Target, bacteriophage lambda head decoration protein D: MTPEFSTETYTPDRLLYSTDGIRTGEETVLGGQGVLARGTVVARDGADKLVPVDSGSGTQSVQTAVAILAADVDTSGGDVAAPLYYAGEFNEGRVSFGGTDTADTHRDAMRQRGLFLRTALPA

Starting binder, a nanobody numbered sequentially along its chain: QVQLVESGGRLVQTGGSLRLSCAASGDTSSIDEMGWFRQAPGKEREFVAAILLLVNYAYYADSVAGRFTISRDNAKNTVALQMNSLKPEDTAIYYCAAGALESDGDLGPYWGQGTQVTVSS

Modelled complex:
Amino acid sequence: MTPEFSTETYTPDRLLYSTDGIRTGEETVLGGQGVLARGTVVARDGADKLVPVDSGSGTQSVQTAVAILAADVDTSGGDVAAPLYYAGEFNEGRVSFGGTDTADTHRDAMRQRGLFLRTALPA
Amino acid sequence: QVQLVESGGRLVQTGGSLRLSCAASGDTSSIDEMGWFRQAPGKEREFVAAILLLVNYAYYADSVAGRFTISRDNAKNTVALQMNSLKPEDTAIYYCAAGALESDGDLGPYWGQGTQVTVSS
Repeated sequence: MTPEFSTETYTPDRLLYSTDGIRTGEETVLGGQGVLARGTVVARDGADKLVPVDSGSGTQSVQTAVAILAADVDTSGGDVAAPLYYAGEFNEGRVSFGGTDTADTHRDAMRQRGLFLRTALPA
Repeated sequence: QVQLVESGGRLVQTGGSLRLSCAASGDTSSIDEMGWFRQAPGKEREFVAAILLLVNYAYYADSVAGRFTISRDNAKNTVALQMNSLKPEDTAIYYCAAGALESDGDLGPYWGQGTQVTVSS
């Protein structure tokens, strides 16, 4: 049982660790993937459309992280343009990956592209 | 610390339009998202609209989609809420909110004092 909320509150997510070095853009996300959450690490499929990165994919380009999704995106209606982060510092606990991948799967390759995963400060 | 100042709330007629503004000051280098919430008398505060500043991406509550537009103003760390086709149920105190990045662990949210919007029938 979740405690009752007396108000709806705006709780900022903690995806961005800082604003330093942020680079942004927009690319097409492949349709038919449901809702993809802000913070999903993405790769390009064989047609240069974005999907969650997956090191186990049979498509080599899908194995390589290229960006992080900057907003929730509903792909159920087909392909959709979405905002992206191409570089910056991100809270490791707020990103997600495809397949069974983890931050350890992609940390070094992401760092080489300028996508830095940081740990949150202890509570 | 971040301070948020709302302006523009007033009495308007049903079907009218109103533009609210929110300016952030203080340690604003860490702000990555700004938005609006509202609270009607006797009701819980509800989300209205937000904008991700670095990618200029706006999103809205279903109840205001198509009628309200959030945008960055020309000034840095200032956002506006254009409210069109106002209805009596839009009557509320409108609060600006900001999400700050936490290089030092200070997250927010930060809230303004609120500005009253009253839509008369």

The site consisted mostly of target loops, including the stretch from Thr7 to Ile22, with strand residues Thr24, Pro83 and Tyr85 alongside. The nanobody met it with its framework and all three binding loops, CDR1 to CDR3. All structures and binding effects here were computed from modelled interfaces, not measured. Each mutant was compared with its parent, the best design up to that point.

The first mutant changed leucine 54 to methionine in CDR2 and leucine 101 to arginine in CDR3, and its predicted affinity was far lower than the parent's. Leu54 had rested against target Ile22, and Leu101 had lain along target Leu16 to Thr19. The mutant could not be placed reliably. Arginine may have suited that partly nonpolar stretch poorly, but the two changes were not separated.

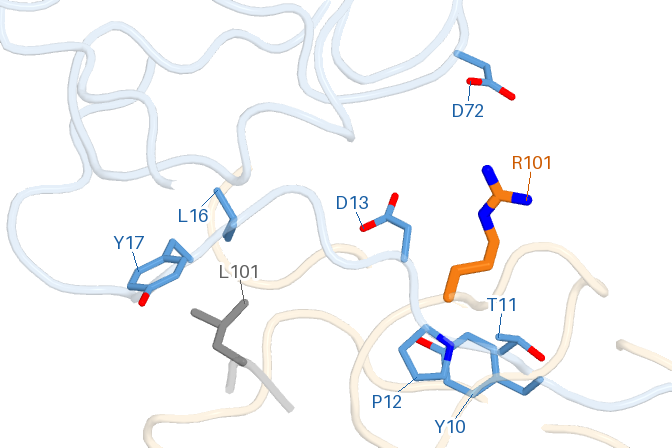
Leucine 101 to arginine, laid onto the parent's pose near target Tyr10 to Asp13, Leu16 and Tyr17, with the old side chain gray, the new one orange and target residues blue. Dashes in these pictures mark polar contacts in a single prediction; some don't hold up in repeat predictions, and the text doesn't count them.

When serine 29 was changed to aspartate in CDR1, the modelled complex was weaker. Ser29 had made a backbone hydrogen bond to target Thr19. Aspartate could in principle keep such a bond, and with the mutant's pose uncertain, the contacts did not explain the loss.

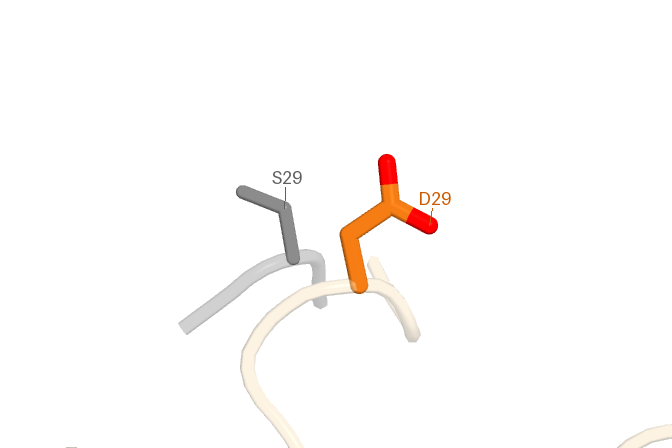
Serine 29 to aspartate, with no target residue close enough to draw.

Changing leucine 52 to glutamate in CDR2 together with glycine 105 to aspartate in CDR3 was predicted to be very detrimental to binding. Leu52 had packed against target Ala71, while Gly105 had only grazed target Arg14 and Leu121. No dependable pose emerged. Burying a carboxylate is costly, which may have counted against either change.

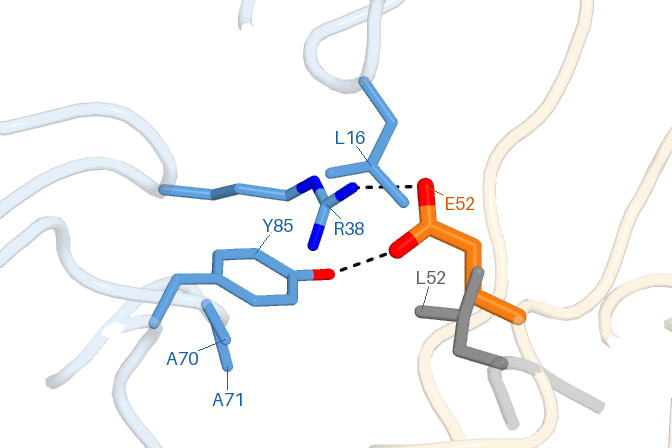
Leucine 52 to glutamate, with target Leu16, Arg38, Ala70, Ala71 and Tyr85.

For glutamate 33 to aspartate in CDR1, the computed verdict was destabilizing. Glu33 had both leaned on target Tyr10 and hydrogen-bonded to it. Aspartate keeps the charge but is one carbon shorter, so it may have fallen short of the tyrosine, though the mutant's placement was too uncertain to tell.

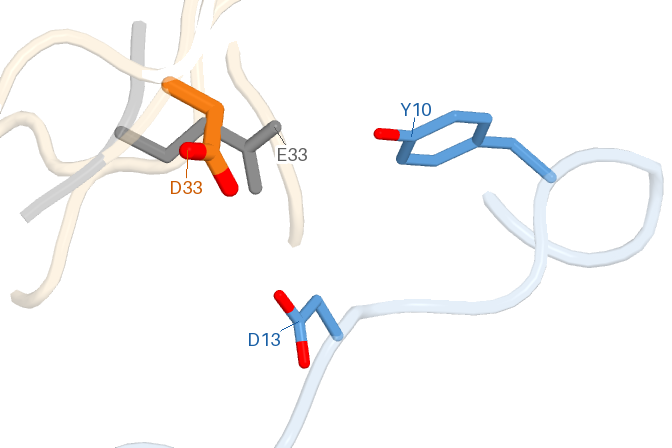
Glutamate 33 to aspartate, with target Tyr10 and Asp13.

With leucine 54 changed to valine and glycine 105 to tyrosine, predicted affinity fell far below the parent's. The shorter valine may have lost leucine's reach to target Ile22, and tyrosine may have crowded target Arg14 and Leu121. There was no trustworthy pose against which to check either idea.

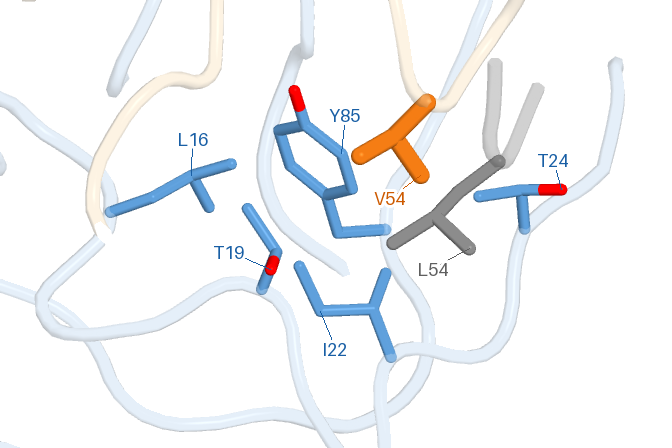
Leucine 54 to valine, with target Leu16, Thr19, Ile22, Thr24 and Tyr85.

When glycine 105 to alanine was introduced alone, the modelled complex was weaker. Glycine had merely brushed target Arg14 and Leu121, yet one added methyl group left the binding geometry unresolved. CDR3 may have needed glycine's small size or its freedom to adopt unusual backbone angles.

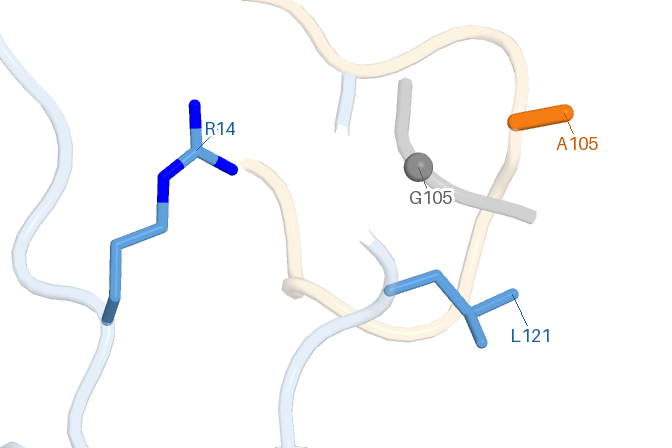
Glycine 105 to alanine, with target Arg14 and Leu121.

Glutamate 102 to proline in CDR3 was predicted to be roughly neutral, and the parent was retained. Glu102 had lightly touched target Arg14, Tyr17 and Asn91, whereas proline made no steady contact. The binder shifted, gaining salt bridges from its Asp32 to target Arg14 and its Asp104 to target Arg38, plus a backbone hydrogen bond to target Arg94. Meanwhile its Glu33 left target Tyr10 and its Phe37 left target Thr9, so gains and losses may have cancelled.

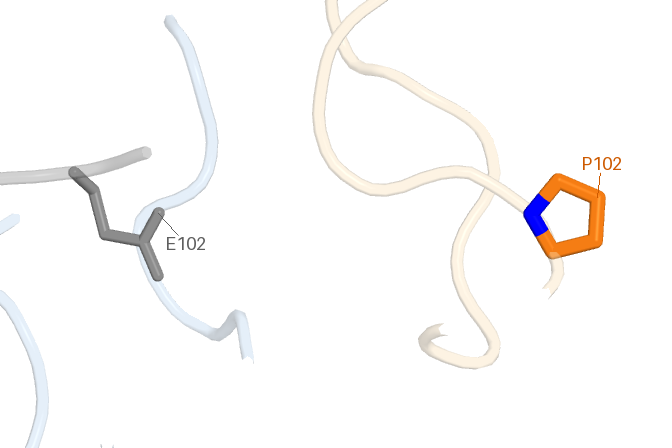
Glutamate 102 to proline, with the parent laid onto the new pose and no target residue near enough to draw.

The computed verdict on glycine 105 to serine was destabilizing. The glancing contact with target Arg14 and Leu121 again gave way to an uncertain pose. A small polar side chain had failed as a small nonpolar one had, suggesting a problem of space or loop shape.

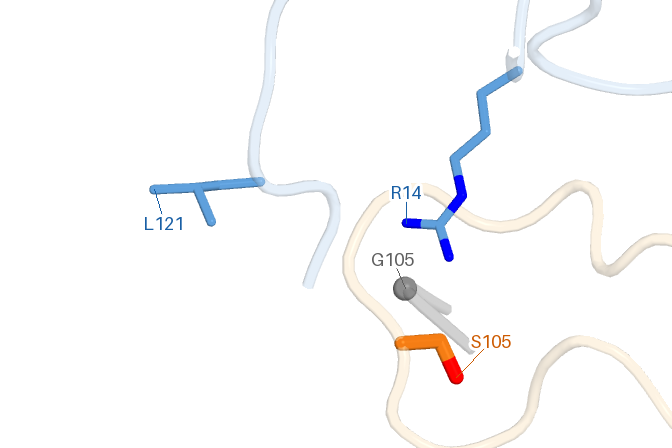
Glycine 105 to serine, with target Arg14 and Leu121.

The mutant combining leucine 54 to tyrosine with glycine 99 to phenylalanine in CDR3 had higher predicted affinity than the parent. Tyr54 kept the contact with target Ile22 and also reached Thr19. Phe99 packed against target Tyr10 and Pro12, which glycine had scarcely touched. Binder Tyr59 gained a hydrogen bond to target Tyr10, while the salt bridge from binder Asp32 to target Arg38 was lost, as was packing against target Thr9 and Ala71. The rings probably covered more surface, though neither could be credited alone. Both were carried forward.

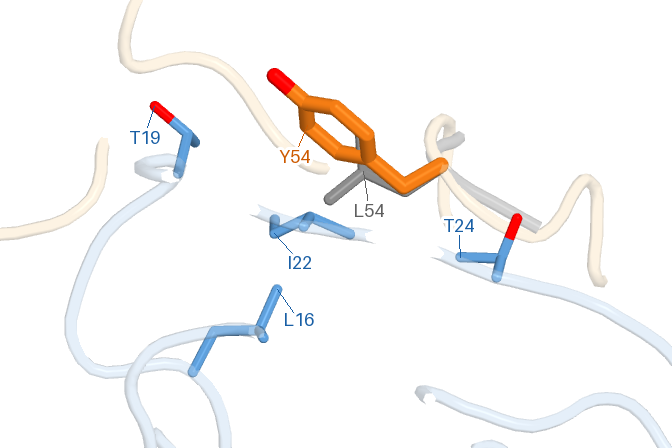
Leucine 54 to tyrosine, with target Leu16, Thr19, Ile22 and Thr24.

When aspartate 32 was changed to leucine in CDR1, the modelled complex was tighter. Asp32, by then without its salt bridge, had sat against target Leu16. Leucine kept that contact and probably made a better partner for a hydrocarbon side chain. Binder Ser29 lost its bond to target Thr19, and binder Leu101 came off target Leu16. This mutant became the parent.

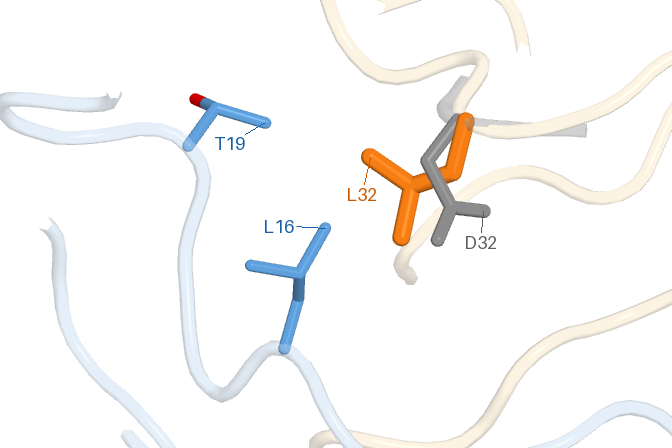
Aspartate 32 to leucine, with target Leu16 and Thr19.

Applied to this parent, glycine 105 to tryptophan was predicted to be detrimental. Gly105 had by now formed a backbone hydrogen bond to target Arg14. Tryptophan instead packed against target Pro12 and Arg14, and the binder moved. The added surface apparently did not repay the lost bond or the rearrangement.

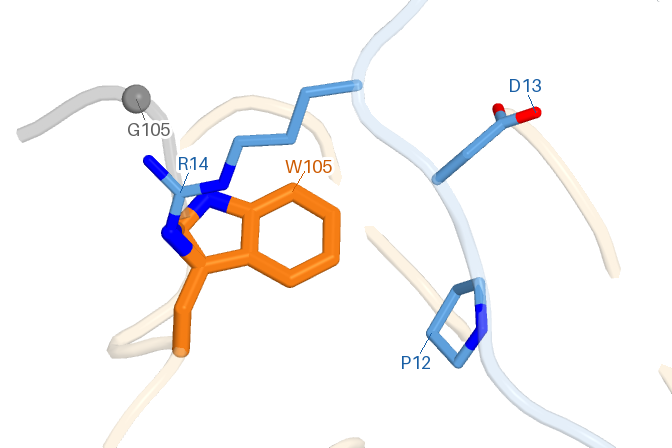
Glycine 105 to tryptophan, with the parent laid onto the new pose near target Pro12, Asp13 and Arg14.

For tyrosine 59 to methionine in CDR2, the computed verdict was stabilizing. Tyr59 had no lasting contact in this parent, whereas methionine settled against target Tyr10, perhaps because a flexible chain fitted the ring more easily. Binder Ala50 joined it there as Phe99 withdrew from Tyr10, and binder Leu101 reached target Arg14. Binder Phe47 lost target Phe5, and binder Glu46 came near the like-charged target Glu8. The change was kept.

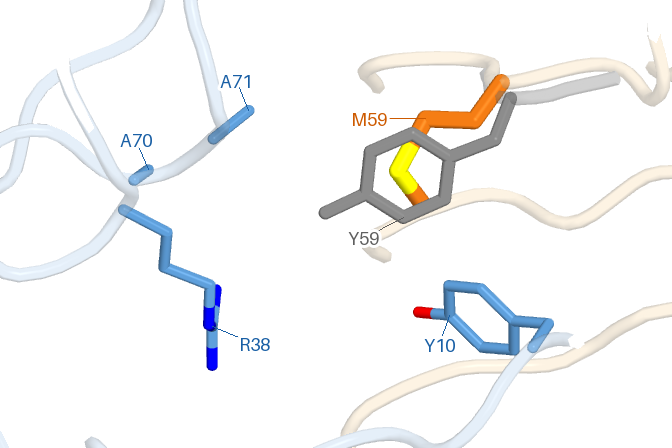
Tyrosine 59 to methionine, with target Tyr10, Arg38, Ala70 and Ala71.

With tyrosine 57 changed to glutamine in CDR2 and leucine 101 to phenylalanine, predicted affinity was far lower than the parent's. Tyr57 had covered target Ala71 and Pro83, but glutamine held only Ala71. Position 101 traded target Arg14 and Ser18 for Tyr17. Some packing appeared elsewhere, but binder Met59 lost target Tyr10. Giving up the fit of an aromatic ring against proline plausibly contributed.

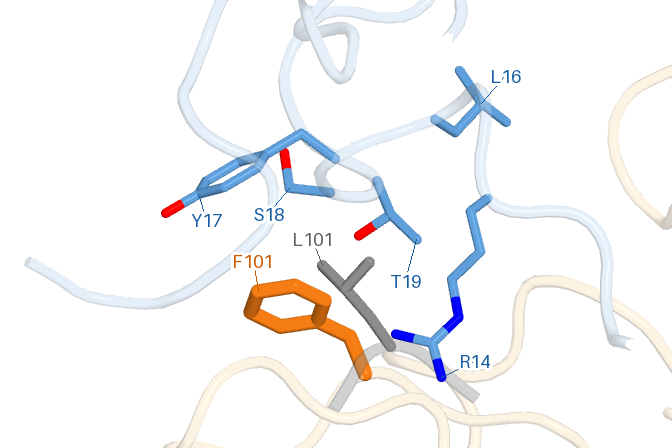
Leucine 101 to phenylalanine, with target Arg14 and Leu16 to Thr19.

When phenylalanine 99 to tryptophan and leucine 101 to glutamate were introduced together, the modelled complex was much weaker. Trp99 kept target Pro12 and added Tyr10. Glu101 kept target Ser18 and hydrogen-bonded to Thr19 but left Arg14, and binder Leu107 lost target Pro12. The new bonds may not have paid for stripping water from the carboxylate, although tryptophan could also have been responsible.

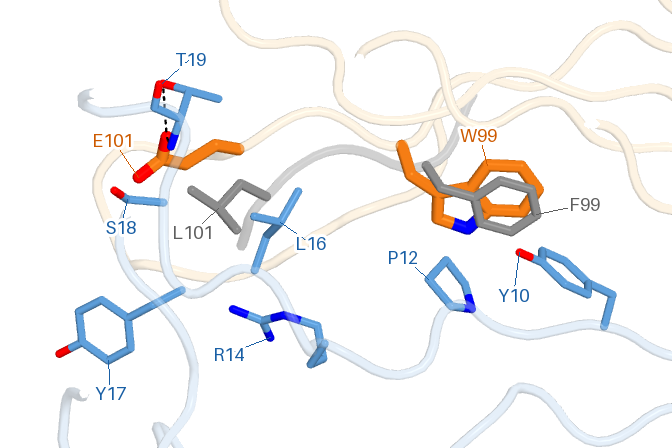
Leucine 101 to glutamate and phenylalanine 99 to tryptophan, with target Tyr10, Pro12, Arg14 and Leu16 to Thr19.

On its own, leucine 101 to phenylalanine was predicted to be detrimental. The ring lay along target Tyr17, Ser18 and Thr19 but gave up leucine's contact with Arg14, and binder Leu107 again lost target Pro12. The drop was smaller than when glutamine 57 accompanied it, implying that replacing Tyr57 had carried its own cost.

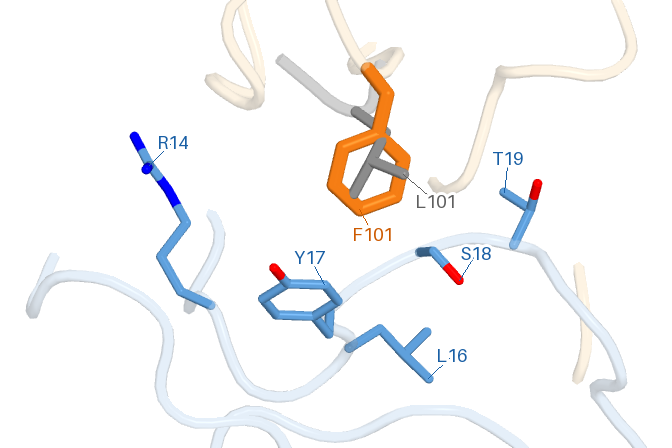
Leucine 101 to phenylalanine, with target Arg14, Leu16, Tyr17, Ser18 and Thr19.

For phenylalanine 99 to valine with glutamate 102 to glutamine, the computed verdict was destabilizing. Valine touched target Tyr10 as well as Pro12, while glutamine lost glutamate's faint contact with target Arg14. The pose shifted, bringing binder Ala97 and Pro109 onto target Tyr10 in place of Phe47 and Ala50. That arrangement may have fitted less well, even though binder Glu46 moved away from target Glu8. Neither change was isolated.

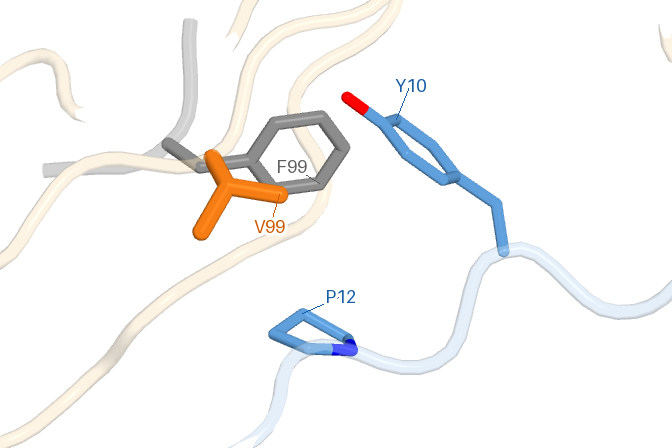
Phenylalanine 99 to valine, with target Tyr10 and Pro12.

The best design overall carried aspartate 32 to leucine, leucine 54 to tyrosine, tyrosine 59 to methionine and glycine 99 to phenylalanine. It was predicted to bind far better than the starting nanobody, with a confidently modelled interface.

Final sequence: QVQLVESGGRLVQTGGSLRLSCAASGDTSSILEMGWFRQAPGKEREFVAAILLYVNYAMYADSVAGRFTISRDNAKNTVALQMNSLKPEDTAIYYCAAFALESDGDLGPYWGQGTQVTVSS

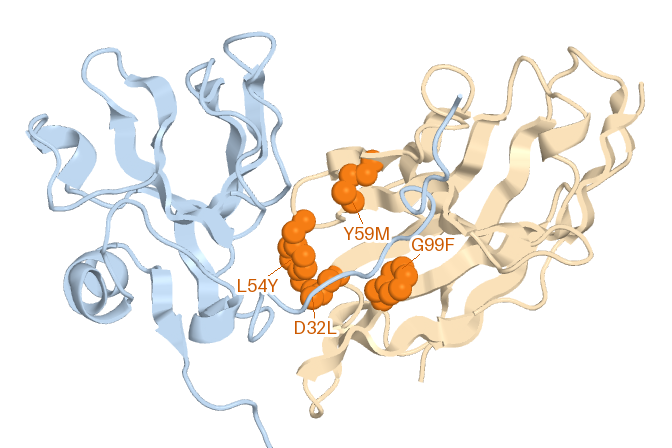
The final complex, with the target pale blue, the binder pale orange and side chains that differ from the start as orange spheres.

The predictions favored nonpolar and aromatic side chains fitted to the target's loops: binder Leu32 on target Leu16, Met59 on Tyr10 and, introduced as a pair, Tyr54 on Thr19 and Ile22 with Phe99 on Pro12. Target Tyr10 was a hub, also held by binder Phe47, Ala50 and Glu33, where glutamate was preferred to aspartate. Binder Val55 and Tyr57 covered the patch around target Pro83, Leu101 and Leu107 met target Arg14, and framework Phe47 and Ser63 hydrogen-bonded to target Glu8.

The predictions disfavored every replacement tried for binder Gly105, as well as aspartate at 29 and phenylalanine at 101. Mutants that included a charge at 52 or 101, glutamine at 57, methionine or valine at 54, or tryptophan or valine at 99 also fared poorly, though each of those came with a second change. New hydrogen bonds or salt bridges did not by themselves ensure better predicted binding when existing packing was lost.